Reading mutations in a minibinder against a Tox-MPTase3 domain protein

The target is a Tox-MPTase3 domain-containing protein from Alphaproteobacteria.

Target sequence: MRMSFVDQALFRKFRTYVKDDMPEVAKVGKIRRAFQRYGQLDRASLERALRWGEQPTIDVTPLSGSYGEFVPTPGNNVIKIDTDLVRKFEAGTDLVKTRSGAKVHLAGVTILHEMIHWADNIDGTDYPGEEGEKFERMVYGKVLHL

Starting binder: FLDRFRFRLKQFYNRYEDADARRYFDLFLRELFRDGFFSDFLREIGFDDDDIRRFQRLFNSADDDDDKEEAFIRFIAFLLNRAARRQQ

Computed backbone of the complex, before any changes:
Amino acid sequence: MRMSFVDQALFRKFRTYVKDDMPEVAKVGKIRRAFQRYGQLDRASLERALRWGEQPTIDVTPLSGSYGEFVPTPGNNVIKIDTDLVRKFEAGTDLVKTRSGAKVHLAGVTILHEMIHWADNIDGTDYPGEEGEKFERMVYGKVLHL
Amino acid sequence: FLDRFRFRLKQFYNRYEDADARRYFDLFLRELFRDGFFSDFLREIGFDDDDIRRFQRLFNSADDDDDKEEAFIRFIAFLLNRAARRQQ
């Protein structure tokens, strides 16, 4: 994953999370299986995508009515995450509960949700929208909200 | 002013997103010394040759890619802070 130096300078805790914590997600078997099923992304490609310096790019920008966005155009490698959600991450106020009661960062959930759409778009064959929600239901037991 | 400056820095990053921090810093310095939007913007916030030499020494003293990346992030934070003070 990549971030612009502007976003890295503005969102230091989020940068550390994306750089250091997001790569550890590939160690979770359920997440790997969900990416295989809903994103058609194998383990090696998932591990590469989560590695700091690799595509996709996380762009922190204001969004209207969503936590994240991926536009499924050919060759697009930019995942948008809502600025206000990232500010809540920085403040420690983006924690939500899974169905099992575990607390997770909604900013991280949103990145993985949009990565499903990004991964599907690599092969150019899948429909946007539903696969991200199916990912969340498989991994977290429900679609997560603040 | 600050939002325009943030936007221009993101546009600059998008042109060179495959560059490492050292290459990115060298390209940014080259853009600074050319006529254009960045040179005018940086002059308005009072960014001068002393600022360049200071950050170039800090960047060149960094031992590895992680330390060079940190030095450049600190440099961008400095620019954003000065732009914010100028807006006041």

All structures and outcomes here are computed, so every statement about binding is a prediction rather than a measurement.

The first variant combines F72M and I73V in the binder's fifth helix. F72 rests against target F5, and I73 touches target F5, Q8, A9, R12 and R15. This one is a keeper, predicted to bind far better, and becomes the baseline. M72 still meets F5, while V73 touches only Q8, A9 and R12. A flexible methionine beside a smaller valine may let the helix seat more comfortably, though neither mutation can be credited alone.

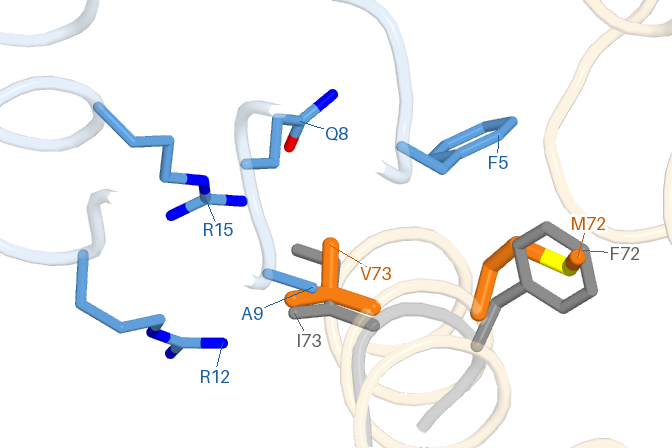
F72M and I73V near target F5, Q8, A9, R12 and R15, with old side chains in gray, new ones in orange and target residues in blue. Throughout, dashed lines are the polar contacts of just the one model drawn; only those that persist from model to model count as bonds in the text.

Next is Y13F in the first helix. The tyrosine lies against target M3, S4 and F5 and hydrogen-bonds to the M3 backbone. The variant looks like a worse binder than the baseline in the model. F13 retains only F5, and binder D18 loses its salt bridge to target R2. The missing hydroxyl probably helped pin down this end of the target.

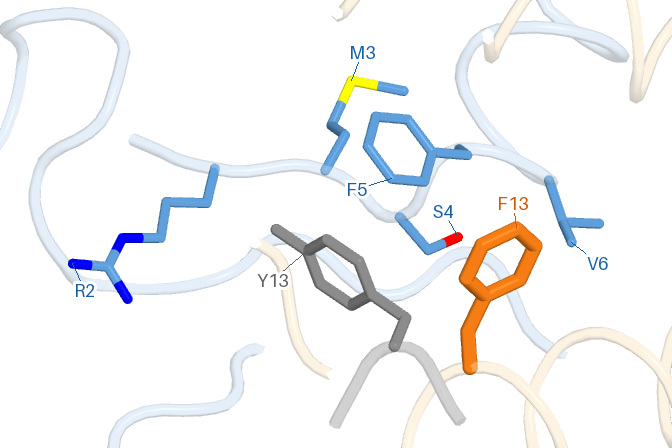
Y13F beside target R2, M3, S4, F5 and V6.

Y13K replaces the same tyrosine, with its contacts to target M3, S4 and F5, by lysine. The predicted grip loosens greatly, and the model cannot place the binder reliably. Lysine lacks both ring and hydroxyl, which may be why it fares worse than phenylalanine.

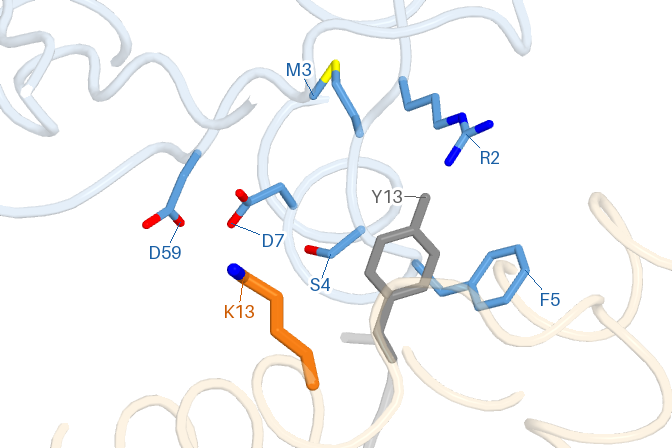
Y13K with target R2, M3, S4, F5, D7 and D59.

Y24V changes a second-helix residue that leans on target F5. Against the baseline, predicted binding comes out far worse. Valine still reaches F5, but presumably covers that exposed ring less well than a large tyrosine does.

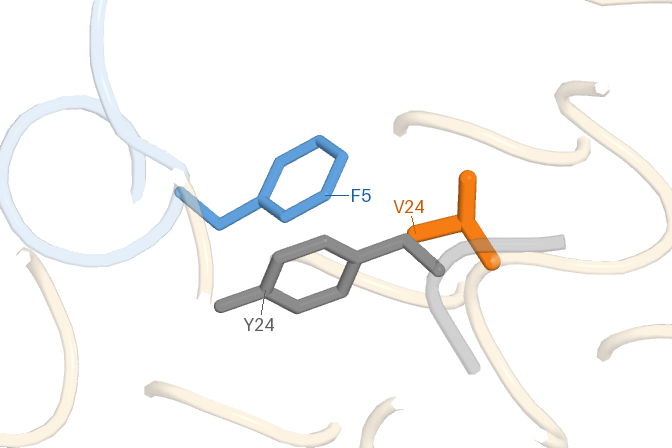
Y24V next to target F5.

When you put in Y24N, replacing that same partner of target F5, predicted affinity falls sharply. Asparagine makes no lasting contact with the target, and binder Y13 loses its hold on target M3. A short polar side chain seems a poor neighbor for phenylalanine.

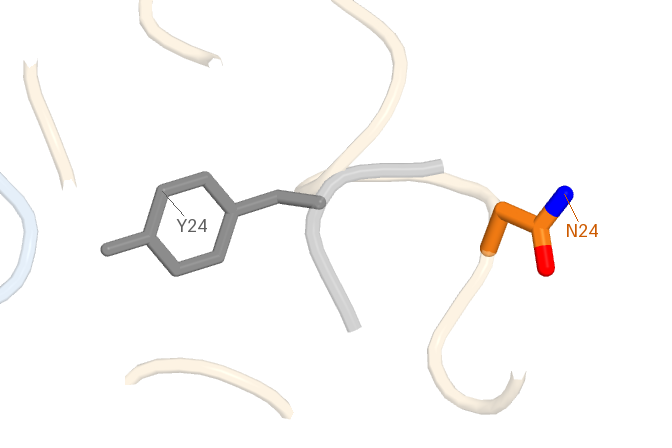
Y24N, with the old binder laid onto the new pose and no target residue near enough to draw.

L9P and K10Y come together in the first helix. Both original residues touch target V6, and K10 also forms salt bridges with target D7 and D59 and a hydrogen bond to the V60 backbone. This variant is one to drop, predicted to bind far worse, with no dependable binding mode. Proline tends to break helices and tyrosine cannot form those salt bridges, so either could be responsible.

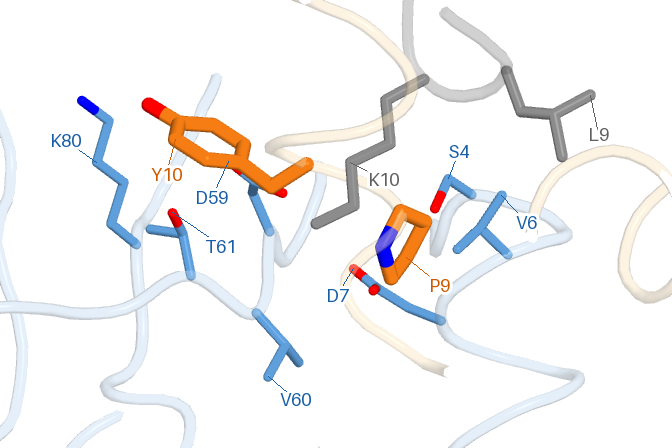
L9P and K10Y laid onto the earlier pose, near target V6, D7, D59 and V60.

K10N with V73A alters the lysine bridging target D7 and D59 and the valine against target Q8, A9 and R12. The pair looks like a much weaker binder in the prediction, and its placement is uncertain. Asparagine gives up charge and reach, while alanine offers less nonpolar surface. Their shares of the loss cannot be separated.

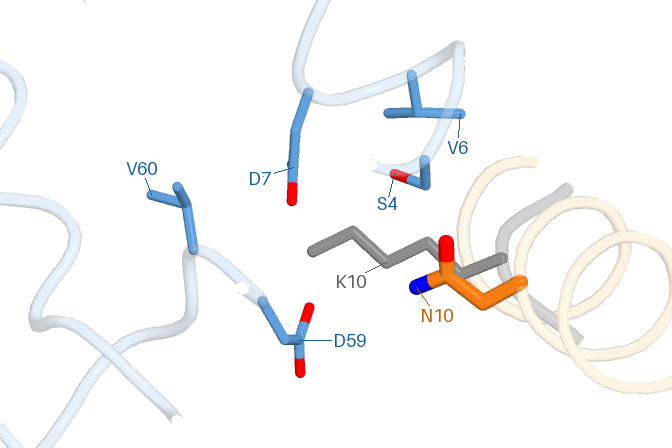
K10N laid onto the earlier pose, near target S4, V6, D7, D59 and V60.

The binder is next altered by Y24F and L80I, at the tyrosine beside target F5 and the fifth-helix leucine touching target L10. Its modelled grip becomes far weaker. Both contacts survive, and binder E70 even gains a salt bridge to target R15, so the contacts don't explain the loss. The tyrosine's hydroxyl, the leucine's shape or both may matter.

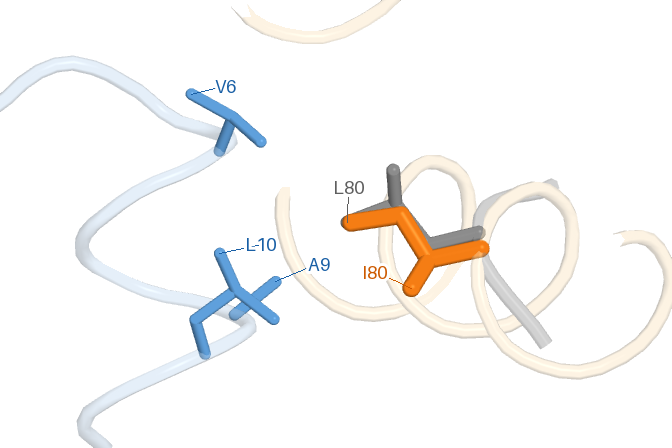
L80I with target V6, A9 and L10.

K10R and E70R change the lysine paired with target D7 and D59 and the fifth-helix glutamate paired with target R12. Relative to the baseline, the prediction is far worse, and no convincing complex emerges. E70R puts a positive charge opposite an arginine, an obvious suspect, but the bulkier R10 could also fit badly.

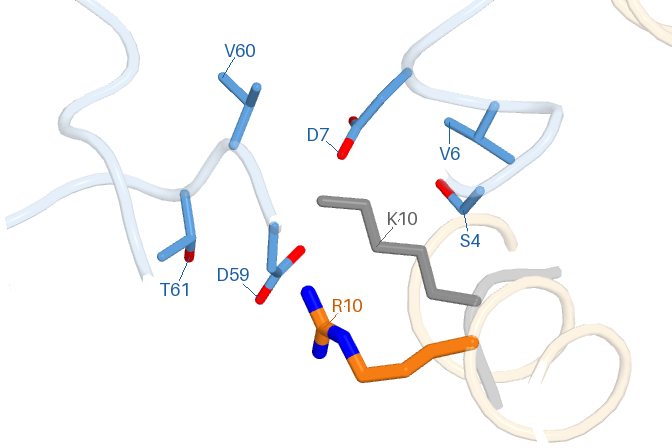
K10R laid onto the earlier pose, near target V6, D7, D59 and V60.

E69F replaces a fifth-helix glutamate that forms a salt bridge with target R15 and both touches and hydrogen-bonds to target W52. With phenylalanine there, expected affinity drops steeply and the binder's position becomes uncertain. Despite the aromatic neighbor, this spot apparently needs the carboxylate's polar interactions.

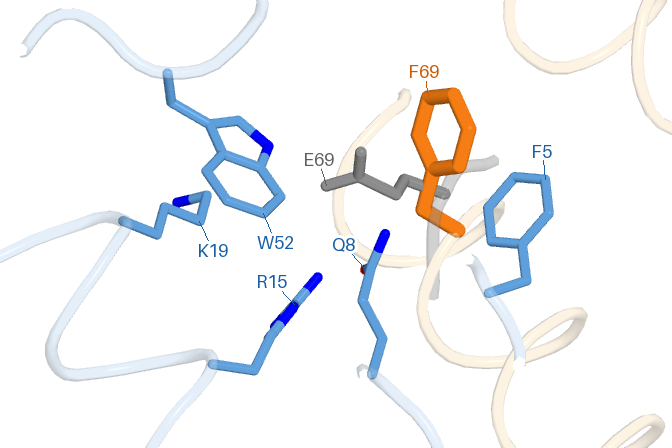
E69F among target F5, Q8, R15, K19 and W52.

L80R puts arginine where leucine meets target L10. It is a variant to discard, predicted to bind far worse, and the model finds no trustworthy docking. A long charged side chain is probably ill suited to this small nonpolar contact.

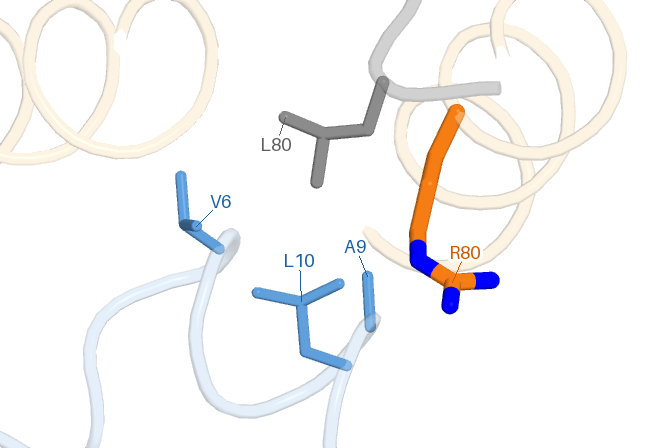
L80R facing target V6, A9 and L10.

E70D and A77M both sit in the fifth helix, where E70 pairs with target R12 and A77 just grazes target A9. In the model, this looks like a worse binder than the baseline. D70 pairs with target R15 instead, and M77 makes fuller contact with A9. The shorter acid may be less well placed or the methionine may crowd the helix, and the pair cannot tell us which.

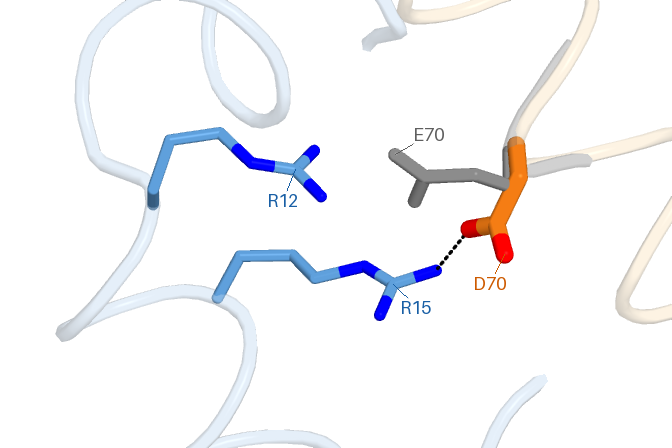
E70D with target R12 and R15.

F55H alters the binder's fourth helix, at a residue with no persistent target contact. The predicted grip tightens greatly, and this becomes the baseline, keeping F72M and I73V. H55 stays away from the target too. The only new pairing puts binder R6 near target R87, like charges that should not help, so the contacts don't account for the gain. An indirect effect on how the binder's helices sit is possible.

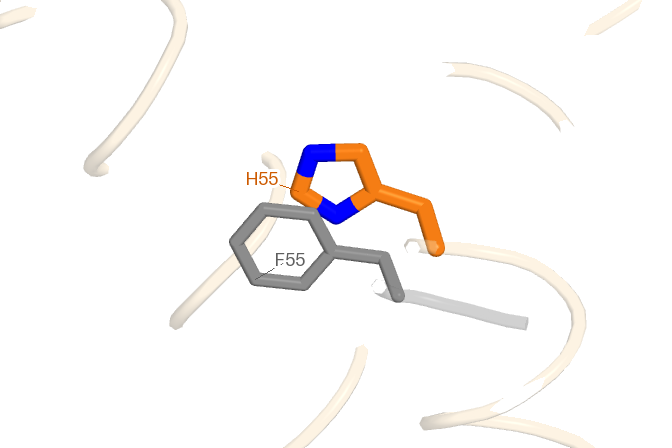
F55H, with no target residue close enough to draw.

I76T changes a fifth-helix isoleucine lying against target F5 and V6. Compared with the new baseline, predicted binding is worse. Threonine keeps both contacts and adds target A9, but binder Y13 loses its hydrogen bond to target M3. A smaller, more polar side chain likely serves this greasy patch less well, even when it touches more residues.

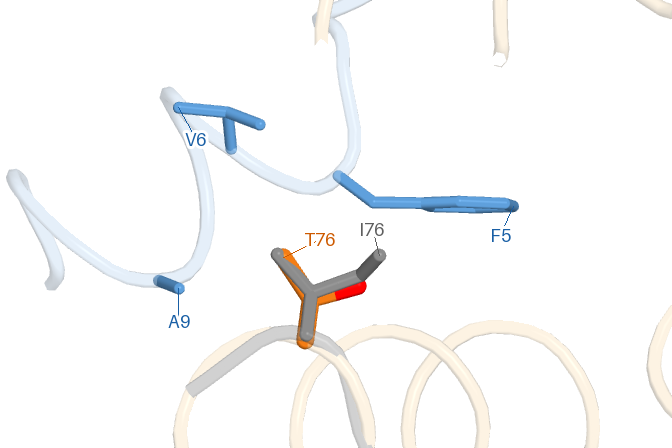
I76T against target F5, V6 and A9.

E17I is paired with I76T. Binder E17, in a loop, forms a salt bridge with target R2 and a hydrogen bond with target T57, while I76 meets target F5 and V6. When you put both in, predicted affinity falls. I17 only brushes R2, T76 keeps F5 and V6, and binder E69 loses its salt bridge to target R15. Since I76T is unfavorable alone, the cost of removing the glutamate is unclear.

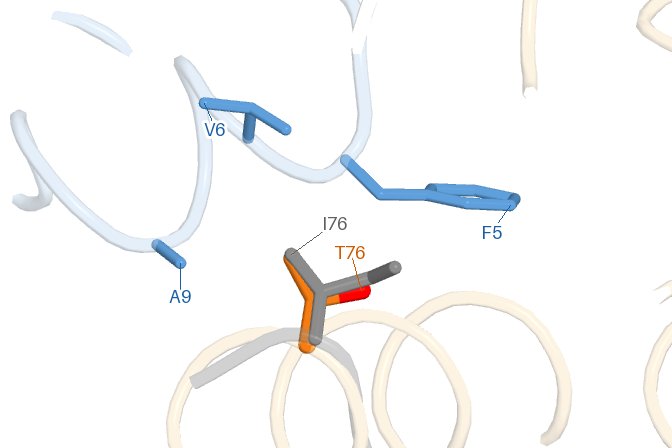
I76T in the double variant, beside target F5, V6 and A9.

L80F gives the leucine against target L10 an aromatic replacement. This is one to drop, with far worse predicted binding. F80 touches target V6 as well as L10, yet the added contact brings no benefit. Taken with the arginine and isoleucine variants, this suggests that leucine's particular size and shape matter here.

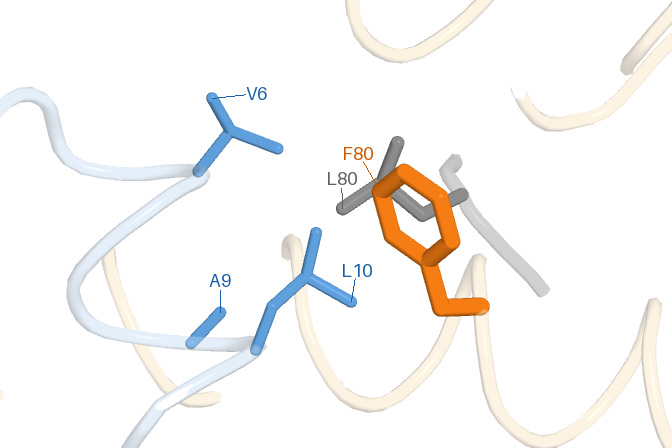
L80F near target V6, A9 and L10.

The best design carries F55H, F72M and I73V, and is predicted to bind far better than the start, with a confidently modelled interface.

Final binder: FLDRFRFRLKQFYNRYEDADARRYFDLFLRELFRDGFFSDFLREIGFDDDDIRRHQRLFNSADDDDDKEEAMVRFIAFLLNRAARRQQ

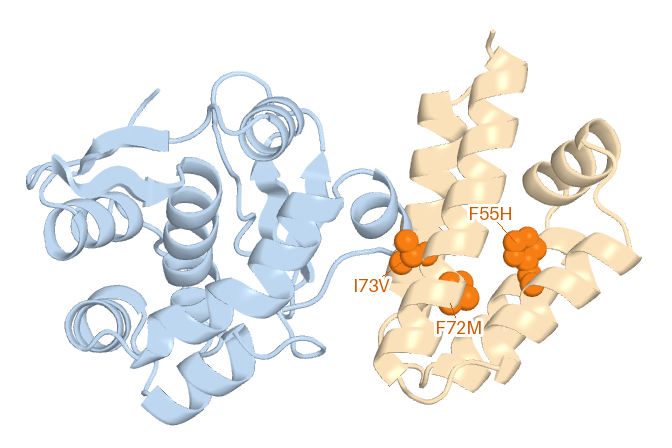
The final complex, with the target in pale blue, the binder in pale orange and side chains that differ from the start as orange spheres.

The predictions favor a closely fitted nonpolar surface over target F5, V6, A9 and L10. On the binder, that means leucine at 9 and 80, isoleucine at 76, and methionine at 72 together with valine at 73. Tyrosine is favored at 24 beside target F5, and at 13, where both the ring and the hydrogen bond to target M3 appear to count.

Around that patch, they favor complementary charges: binder K10 for target D7 and D59, binder E69 for target R15 and W52, and binder E70 for target R12. The evidence is clearest for E69, since the other two change only in double variants. Binder E17 and D18 also pair with target R2, and binder D66 with target K19, though their individual worth is untested. Away from the interface, histidine is favored at binder position 55.

The predictions argue against shrinking either tyrosine, putting polar or bulkier side chains at the nonpolar contacts, and removing or reversing the paired charges. Proline in the first helix is also suspect. Touching more target residues does not by itself improve predicted binding, and fit seems to matter more.